The target is carbon monoxide dehydrogenase subunit G from Actinomycetes.

Target sequence: MAEVSRTFTVAAPLEKVVAYLRDFANTEAWDPGTDTCEQTTLGPVAVGTEWHNVSSFFGRTTELTYRMTRDDPDHVVFEGRNGTAATSDDLAFEKVDDASTSITYRARLEFTGLARFADPVARLAFEVLAAKTVTQMTGVLEAR

Starting minibinder sequence: RSEEERELEEMLRRLMESMEAIREAMKEVDSEEDRRELMDIYMMAMEFARALMMMIREARRRQ

Modelled complex:
């Protein structure tokens, strides 16, 4: 299992931050590994909304189905899976002031079967990619 | 040597240890399908090692 947690502040109002990040299709803009992320269920984003995600890491492409499992004003959770992996993207928000928001992002990835040999590689990749994710997420949120 | 450089070098060492473990596992699996799955993971780890080596070079340039 690989897990990373980062807490950081962005110069954007809480409501704007939450509105942007609760739409998981926007991972195309802020997640370094995401190539495409398209909503597959009909209707507005809510608990049970799903996305088809295509991601690339170090020359490998993988596909996952993500589902929103929590949609609170200050906390959203997305859980992804395919045949060999289960993921969780947990985003918690706290208002710092009218123009800035604190984000706690927790990512988790778990493999099954022979894919578990990727666990130590994934743990290292999470350490390396976490800073890039924070930078890119901050950049898109502050550009709005 | 900076702390960033030292940390990246340790990550590379740990990654190479993981690659060795994958290579050893390939010797023990019976099916070609399983061996190919492990090889795919090994190749991904090789690309990551290349990225770490570039990051180490960049960290050295900043000194």
């Amino acid at each position: 299992m690989a897990e990373v947690s980062r807490t950081f502040t962005v110069a954007a109002p809480l409501e704007k931050v939450v509105a942007y990040l609760r739409d998981f299709a926007n991972t195309e803009a802020w997640d370094p590994g995401t190539d495409t992320c398209e909503q597959t269920t009909l209707g507005p984003v809510a608990v049970g909304t799903e996305w088809h995600n295509v991601s690339s890491f170090f020359g490998r492409t993988t596909e996952l189905t993500y589902r929103m499992t929590r949609d609170d004003p200050d906390h959203v959770v997305f859980e992804g899976r395919n045949g060999t992996a289960a993921t969780s993207d947990d985003l918690a928000f706290e208002k710092v002031d009218d123009a800035s928001t604190s984000i706690t992002y927790r990512a988790r990835l778990e493999f099954t079967g022979l894919a578990r040999f990727a666990d130590p590689v994934a743990r290292l990749a999470f350490e390396v990619l976490a800073a890039k994710t924070v930078t890119q997420m901050t950049g898109v949120l502050e550009a709005r | 040597r900076s702390e960033e450089e030292r940390e990246l070098e340790e990550m590379l060492r740990r990654l190479m240890e993981s690659m060795e473990a994958i290579r050893e596992a390939m010797k023990e699996v019976d099916s070609e399908e399983d061996r190919r799955e492990l090889m795919d993971i090994y190749m991904m780890a090789m690309e990551f090692a290349r990225a770490l080596m570039m990051m180490i070079r960049e960290a050295r340039r900043r000194q």

All structures and outcomes here come from comparing computed predictions, and none has been measured.

Q: How is the binder's S18A variant predicted to bind the target, compared with the starting design?

A: It is predicted to bind far more tightly. Position 18 lies in the binder's first helix, where serine rests against the target's P120, and alanine keeps that contact. The substitution simply removes a hydroxyl group. A proline ring offers no hydrogen-bond partner for a hydroxyl, so a small, nonpolar side chain is probably the better match. S18A is carried forward.

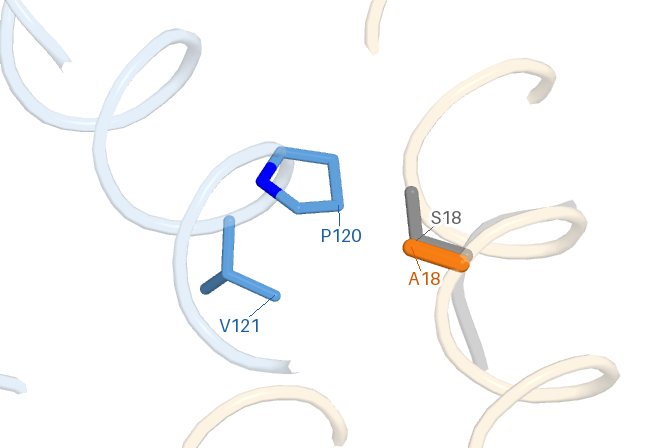
S18A beside the target's P120 and V121, with the old side chain in gray, the new one in orange and target residues in blue. Each close-up shows one of several predicted models, with close polar atoms joined by dashes; the text counts only contacts that most of the models share.

Q: Is I41E, in the binder's second helix, expected to strengthen or weaken the complex?

A: It is expected to weaken it greatly. Isoleucine lies against the target's A115, F117 and A118, and with glutamate the binder can no longer be placed reliably on the target. A likely reason is that a charged group would have to shed its water to enter this nonpolar patch, with little to repay the cost. I41 stays.

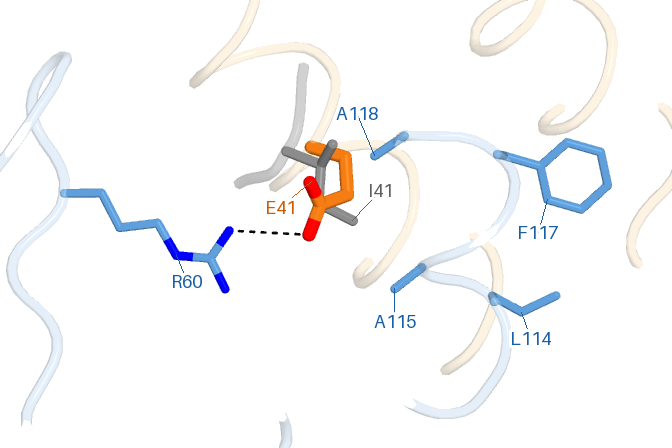
I41E with the target's R60, L114, A115, F117 and A118.

Q: Do R14E and D34I, made together in the binder, strengthen its predicted binding?

A: No, predicted binding gets much weaker. Beforehand, R14 in the first helix leans on the target's L124, and D34 in the second touches the target's L114. Afterwards the binding arrangement is too uncertain to read contacts from. One substitution reverses a charge and the other removes one, and because they arrive together we cannot say which does the damage. Neither is kept.

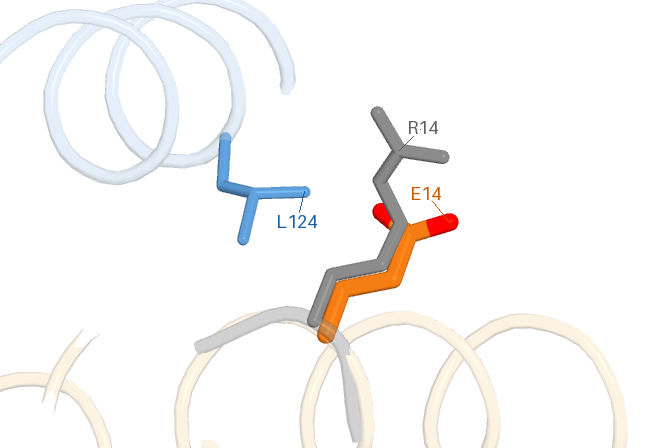
R14E beside the target's L124.

Q: How does modelled binding of the binder's D40H variant compare with that of the best design so far?

A: It is modelled as binding far more weakly. D40, in the second helix, only grazes the target's R60. Histidine makes fuller contact with that arginine, but the binder's L38 loses touch with the target's L114. Giving up a negative charge near a positive one may be part of the cost, since charges attract even without close packing. D40 is retained.

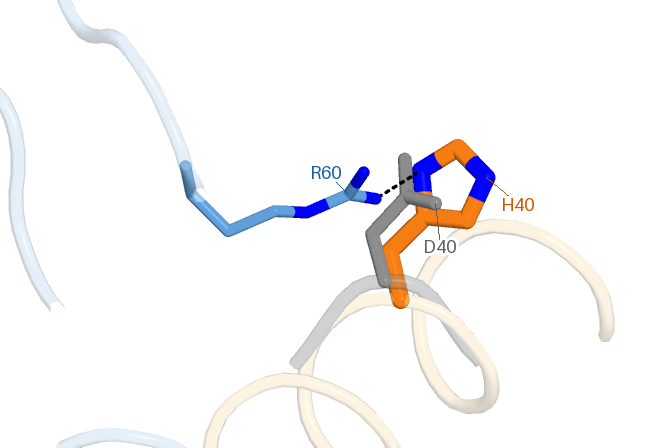
D40H beside the target's R60.

Q: Does the binder substitution I41N strengthen or weaken the computed complex?

A: It weakens the computed complex by a wide margin. Where isoleucine covers the target's A115, F117 and A118, asparagine leaves the binder with no dependable placement. Asparagine is neutral, so charge alone cannot explain the trouble at this position. Together with the glutamate result, this suggests that the patch needs a hydrophobic partner. The substitution is dropped.

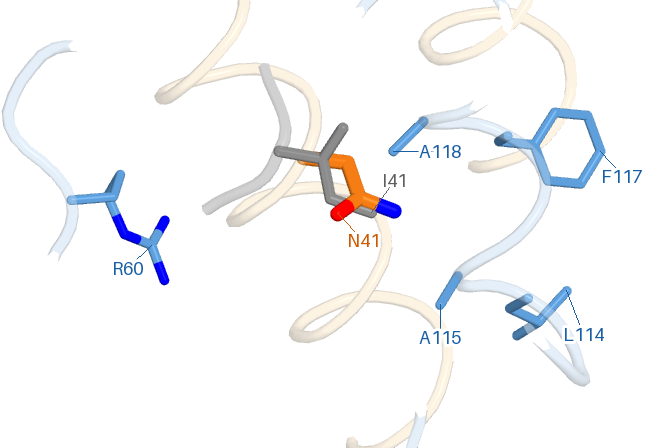
I41N with the target's R60, L114, A115, F117 and A118.

Q: Is L52A, in the binder's second helix, predicted to strengthen binding?

A: No, binding is predicted to get much weaker. Leucine merely brushes the target's V128, yet the alanine variant has no well-defined position on the target. So slight a contact does not explain so large a loss. Perhaps the leucine helps brace the binder's own helices. L52 stays.

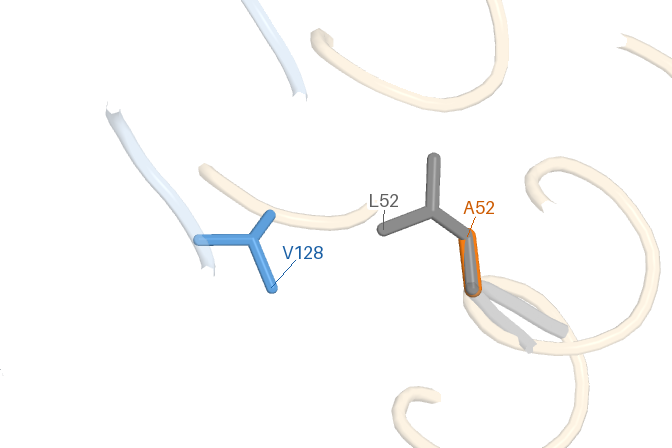
L52A near the target's V128, with the variant laid onto the earlier design's pose.

Q: Compared with the best design so far, how is the binder's E47Y variant expected to bind?

A: It is expected to bind more weakly. Glutamate, in the second helix, sits against the target's loop residue F58, and tyrosine keeps that contact while also reaching the target's G59. The contacts do not account for the decline, although a bulky ring may be an awkward fit beside this loop. Touching more of the target does not guarantee a better design, and E47Y is set aside.

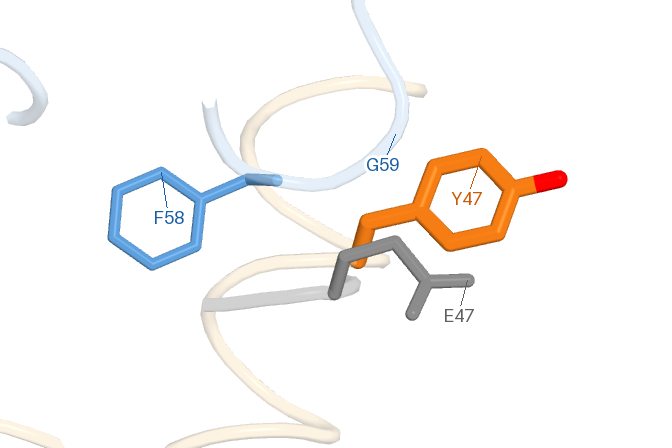
E47Y with the target's F58 and G59.

Q: Does A18L in the binder strengthen or weaken the modelled complex?

A: It weakens the modelled complex sharply. Alanine fits against the target's P120, whereas leucine leaves the docking uncertain. Set this beside the first round: alanine does far better than both the polar serine and the larger leucine. The simplest reading is that this spot prefers a nonpolar side chain but has room only for a small one. A18 stays.

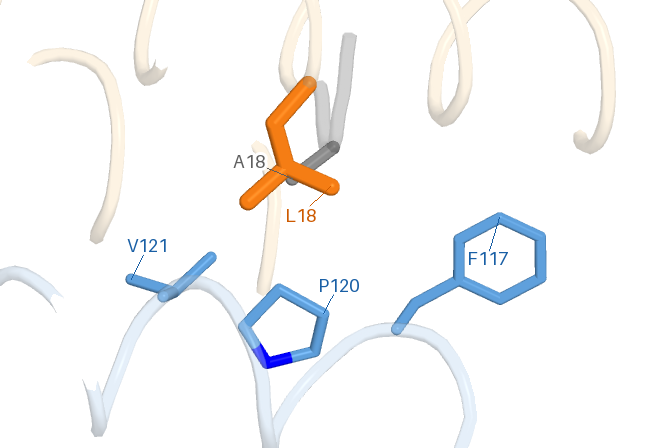
A18L with the target's F117, P120 and V121.

Q: Does L38V strengthen the binder's predicted hold on the target?

A: No, the predicted hold gets much weaker. From the second helix, leucine spans the target's L114 and F117, while valine reaches only L114. The binder's I22 also loses contact with the target's F117, and a new salt bridge between the binder's D40 and the target's R60 does not make up the difference. Valine is hydrophobic too, so reach towards the aromatic ring seems to matter here. L38 is kept.

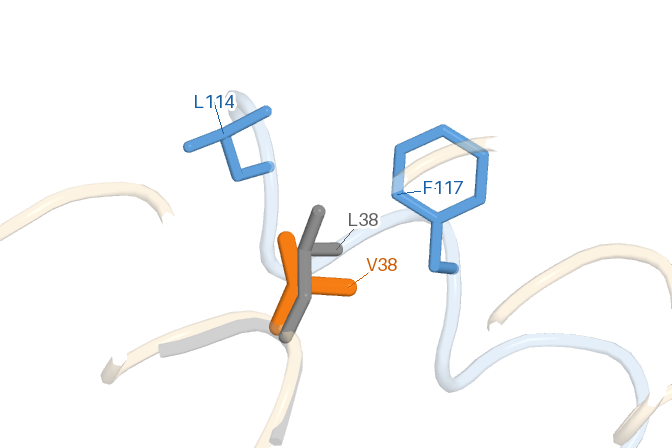
L38V with the target's L114 and F117.

Q: How does computed binding of the binder's I41D variant compare with that of the best design so far?

A: Computed binding is far weaker. Isoleucine's contacts with the target's A115, F117 and A118 again give way to an unreliable placement. Glutamate, asparagine and aspartate differ in length or charge, but all are polar and all fare badly, which supports the idea that this patch needs hydrophobic cover. I41 remains.

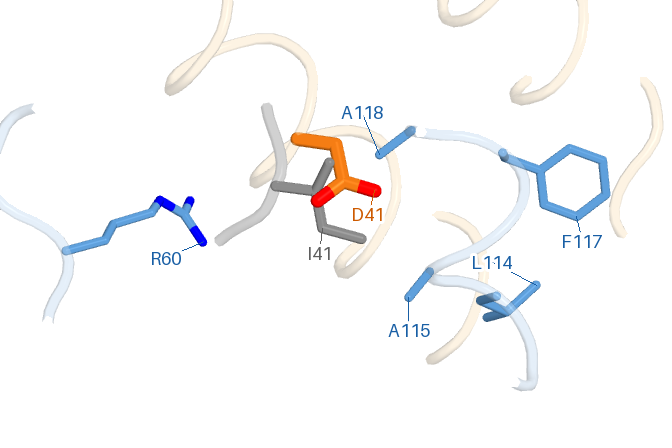
I41D with the target's R60, L114, A115, F117 and A118.

Q: Are E47N and A51H, made together in the binder's second helix, predicted to strengthen or weaken the complex?

A: They are predicted to strengthen it. Both positions touch the target's F58 before and after, and N47 adds a hydrogen bond to that residue's backbone. Loops often leave backbone groups free to pair with an amide such as asparagine's, and histidine may offer the phenyl ring a broader surface than alanine does. Neither substitution is tried alone, so the credit belongs to the pair. Both join S18A in the best design so far.

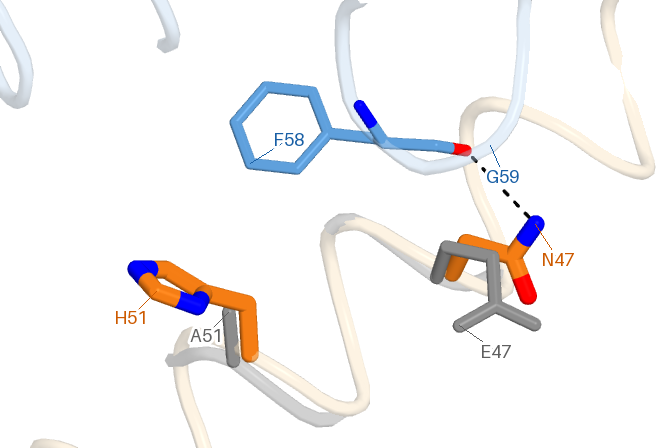
E47N and A51H with the target's F58 and G59.

Q: Does R60K, at the binder's own position 60, strengthen modelled binding?

A: No, modelled binding stays about the same. This residue lies near the end of the second helix, and neither arginine nor lysine makes a lasting contact with the target. Exchanging one long, positive side chain for another away from the interface plausibly changes little. The binder keeps its arginine.

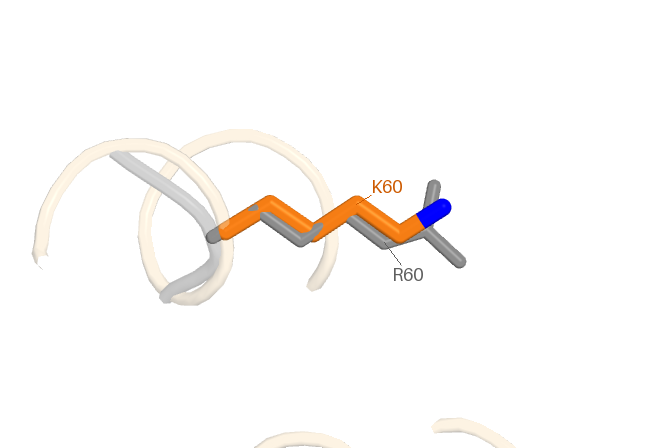
The binder's R60K, with no target residue close enough to be drawn.

Q: How is the binder's A25L variant predicted to bind, relative to the best design so far?

A: It is predicted to bind far more weakly. Alanine and leucine both touch the target's F117 from the first helix, so the contact changes lie elsewhere. The binder's I22 parts from the target's F117 and its L38 from the target's L114, although its M11 gains contact with the target's V128. The larger side chain may act as a wedge, holding its neighbours off the surface. A25 stays.

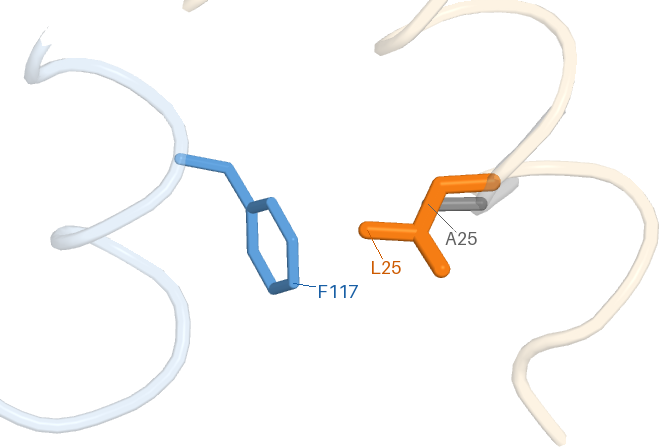
A25L beside the target's F117.

Q: Is M11R, in the binder's first helix, expected to strengthen or weaken the complex?

A: It is expected to do neither to any real degree. Methionine lies against the target's L124 and E127. Arginine keeps the L124 contact and forms a salt bridge with E127. That looks attractive, but water competes for charged groups at a protein's surface, which may be why the bridge brings no clear benefit. M11 is retained.

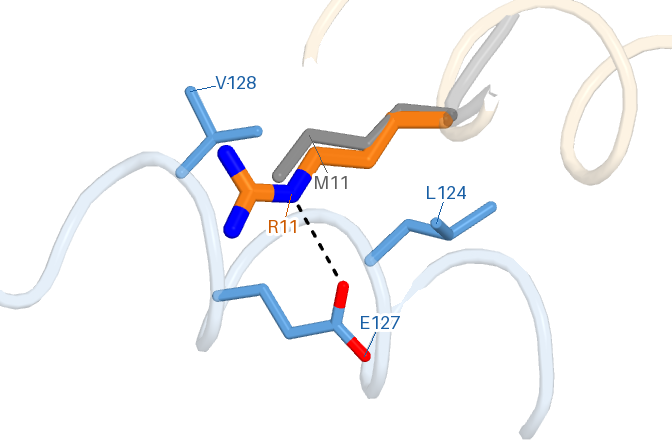
M11R with the target's L124, E127 and V128.

Q: Do the binder substitutions L15N and F48L together strengthen computed binding?

A: No, computed binding is about unchanged. In the first helix, L15 touches the target's V121 and L124, while asparagine keeps only L124. In the second, L48 meets the same target residues as F48 does: F58, L124, A125 and V128. Elsewhere, the binder's L52 settles against the target's V128, and its L38 loses the target's L114. An even result could mean that neither substitution matters much or that they cancel. The pair is not adopted.

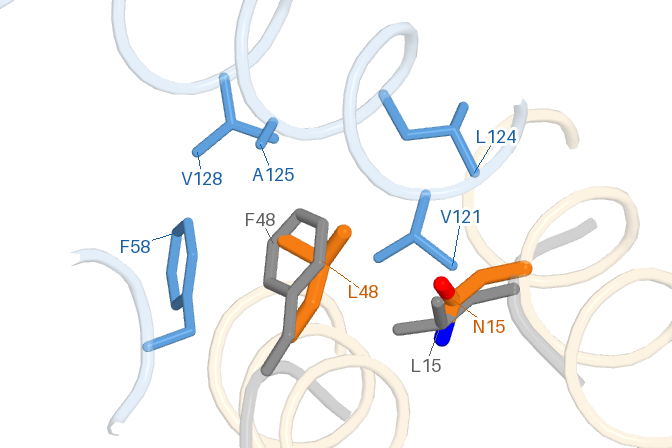
F48L and L15N with the target's F58, V121, L124, A125 and V128.

Q: With L15N alone, how is the binder predicted to bind compared with the best design so far?

A: It is predicted to bind more tightly. Leucine's contacts with the target's V121 and L124 fade to a light touch with asparagine, but the binder's F48 now reaches the target's V121, and its M11 reaches the target's V128. The gain may therefore be indirect, with a smaller residue letting its neighbours settle closer. Since the previous round's variant differs only by F48L and shows no gain, phenylalanine appears better than leucine at position 48, at least alongside N15. L15N is carried forward.

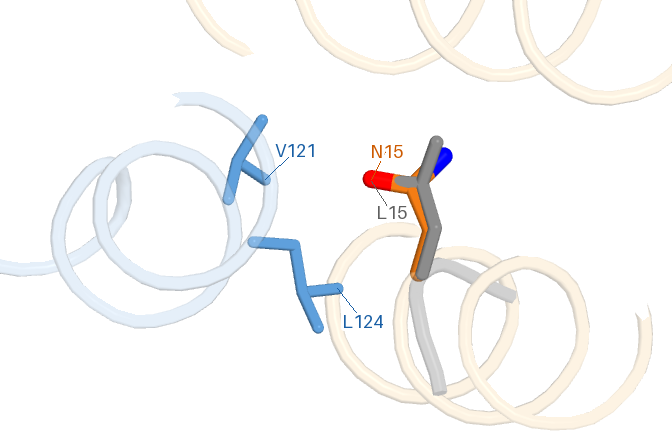
L15N with the target's V121 and L124.

The best design overall combines S18A, L15N, E47N and A51H. It is placed on the target with confidence and is predicted to bind far more tightly than the starting design.

Final sequence: RSEEERELEEMLRRNMEAMEAIREAMKEVDSEEDRRELMDIYMMAMNFARHLMMMIREARRRQ

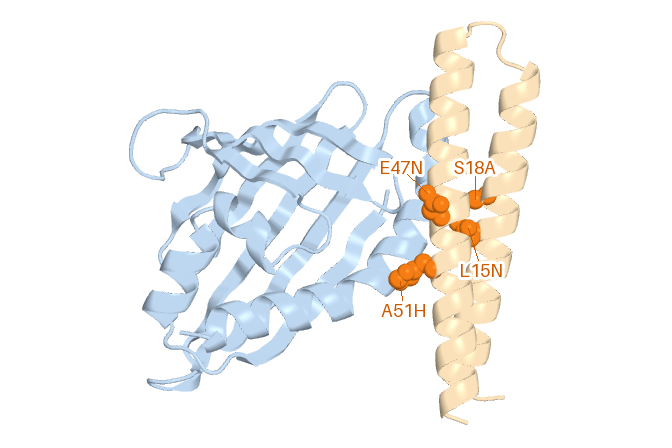
The whole final complex, with the target in pale blue, the binder in pale orange and the side chains that differ from the start as orange spheres.

What, then, does this target want from a binder? The predictions favor a largely hydrophobic face laid along the target's helical residues from L114 to V128. At one end, the binder's I22, A25 and L38 gather around the target's F117, while its I41 covers the target's A115 and A118. Further along, the binder's M44 and A45 meet the target's V121, its M11 and R14 the target's L124, and its M55 the target's V128. The binder's aromatic F48 links this helical surface to the target's loop at F58.

Within the binder, the predictions favor small, nonpolar alanines at 18 and 25, leucine's reach at 38 and a hydrophobic side chain at 41. Polar residues have their place too: N47 and H51 as a pair beside the target's loop, aspartate at 40 near the target's R60, and asparagine at 15, where it may leave room for F48. The changes to avoid, on these predictions, are a polar residue at 41, extra bulk at 18 or 25, a shorter side chain at 38 or 52, histidine at 40, tyrosine at 47, and the combination of R14E with D34I.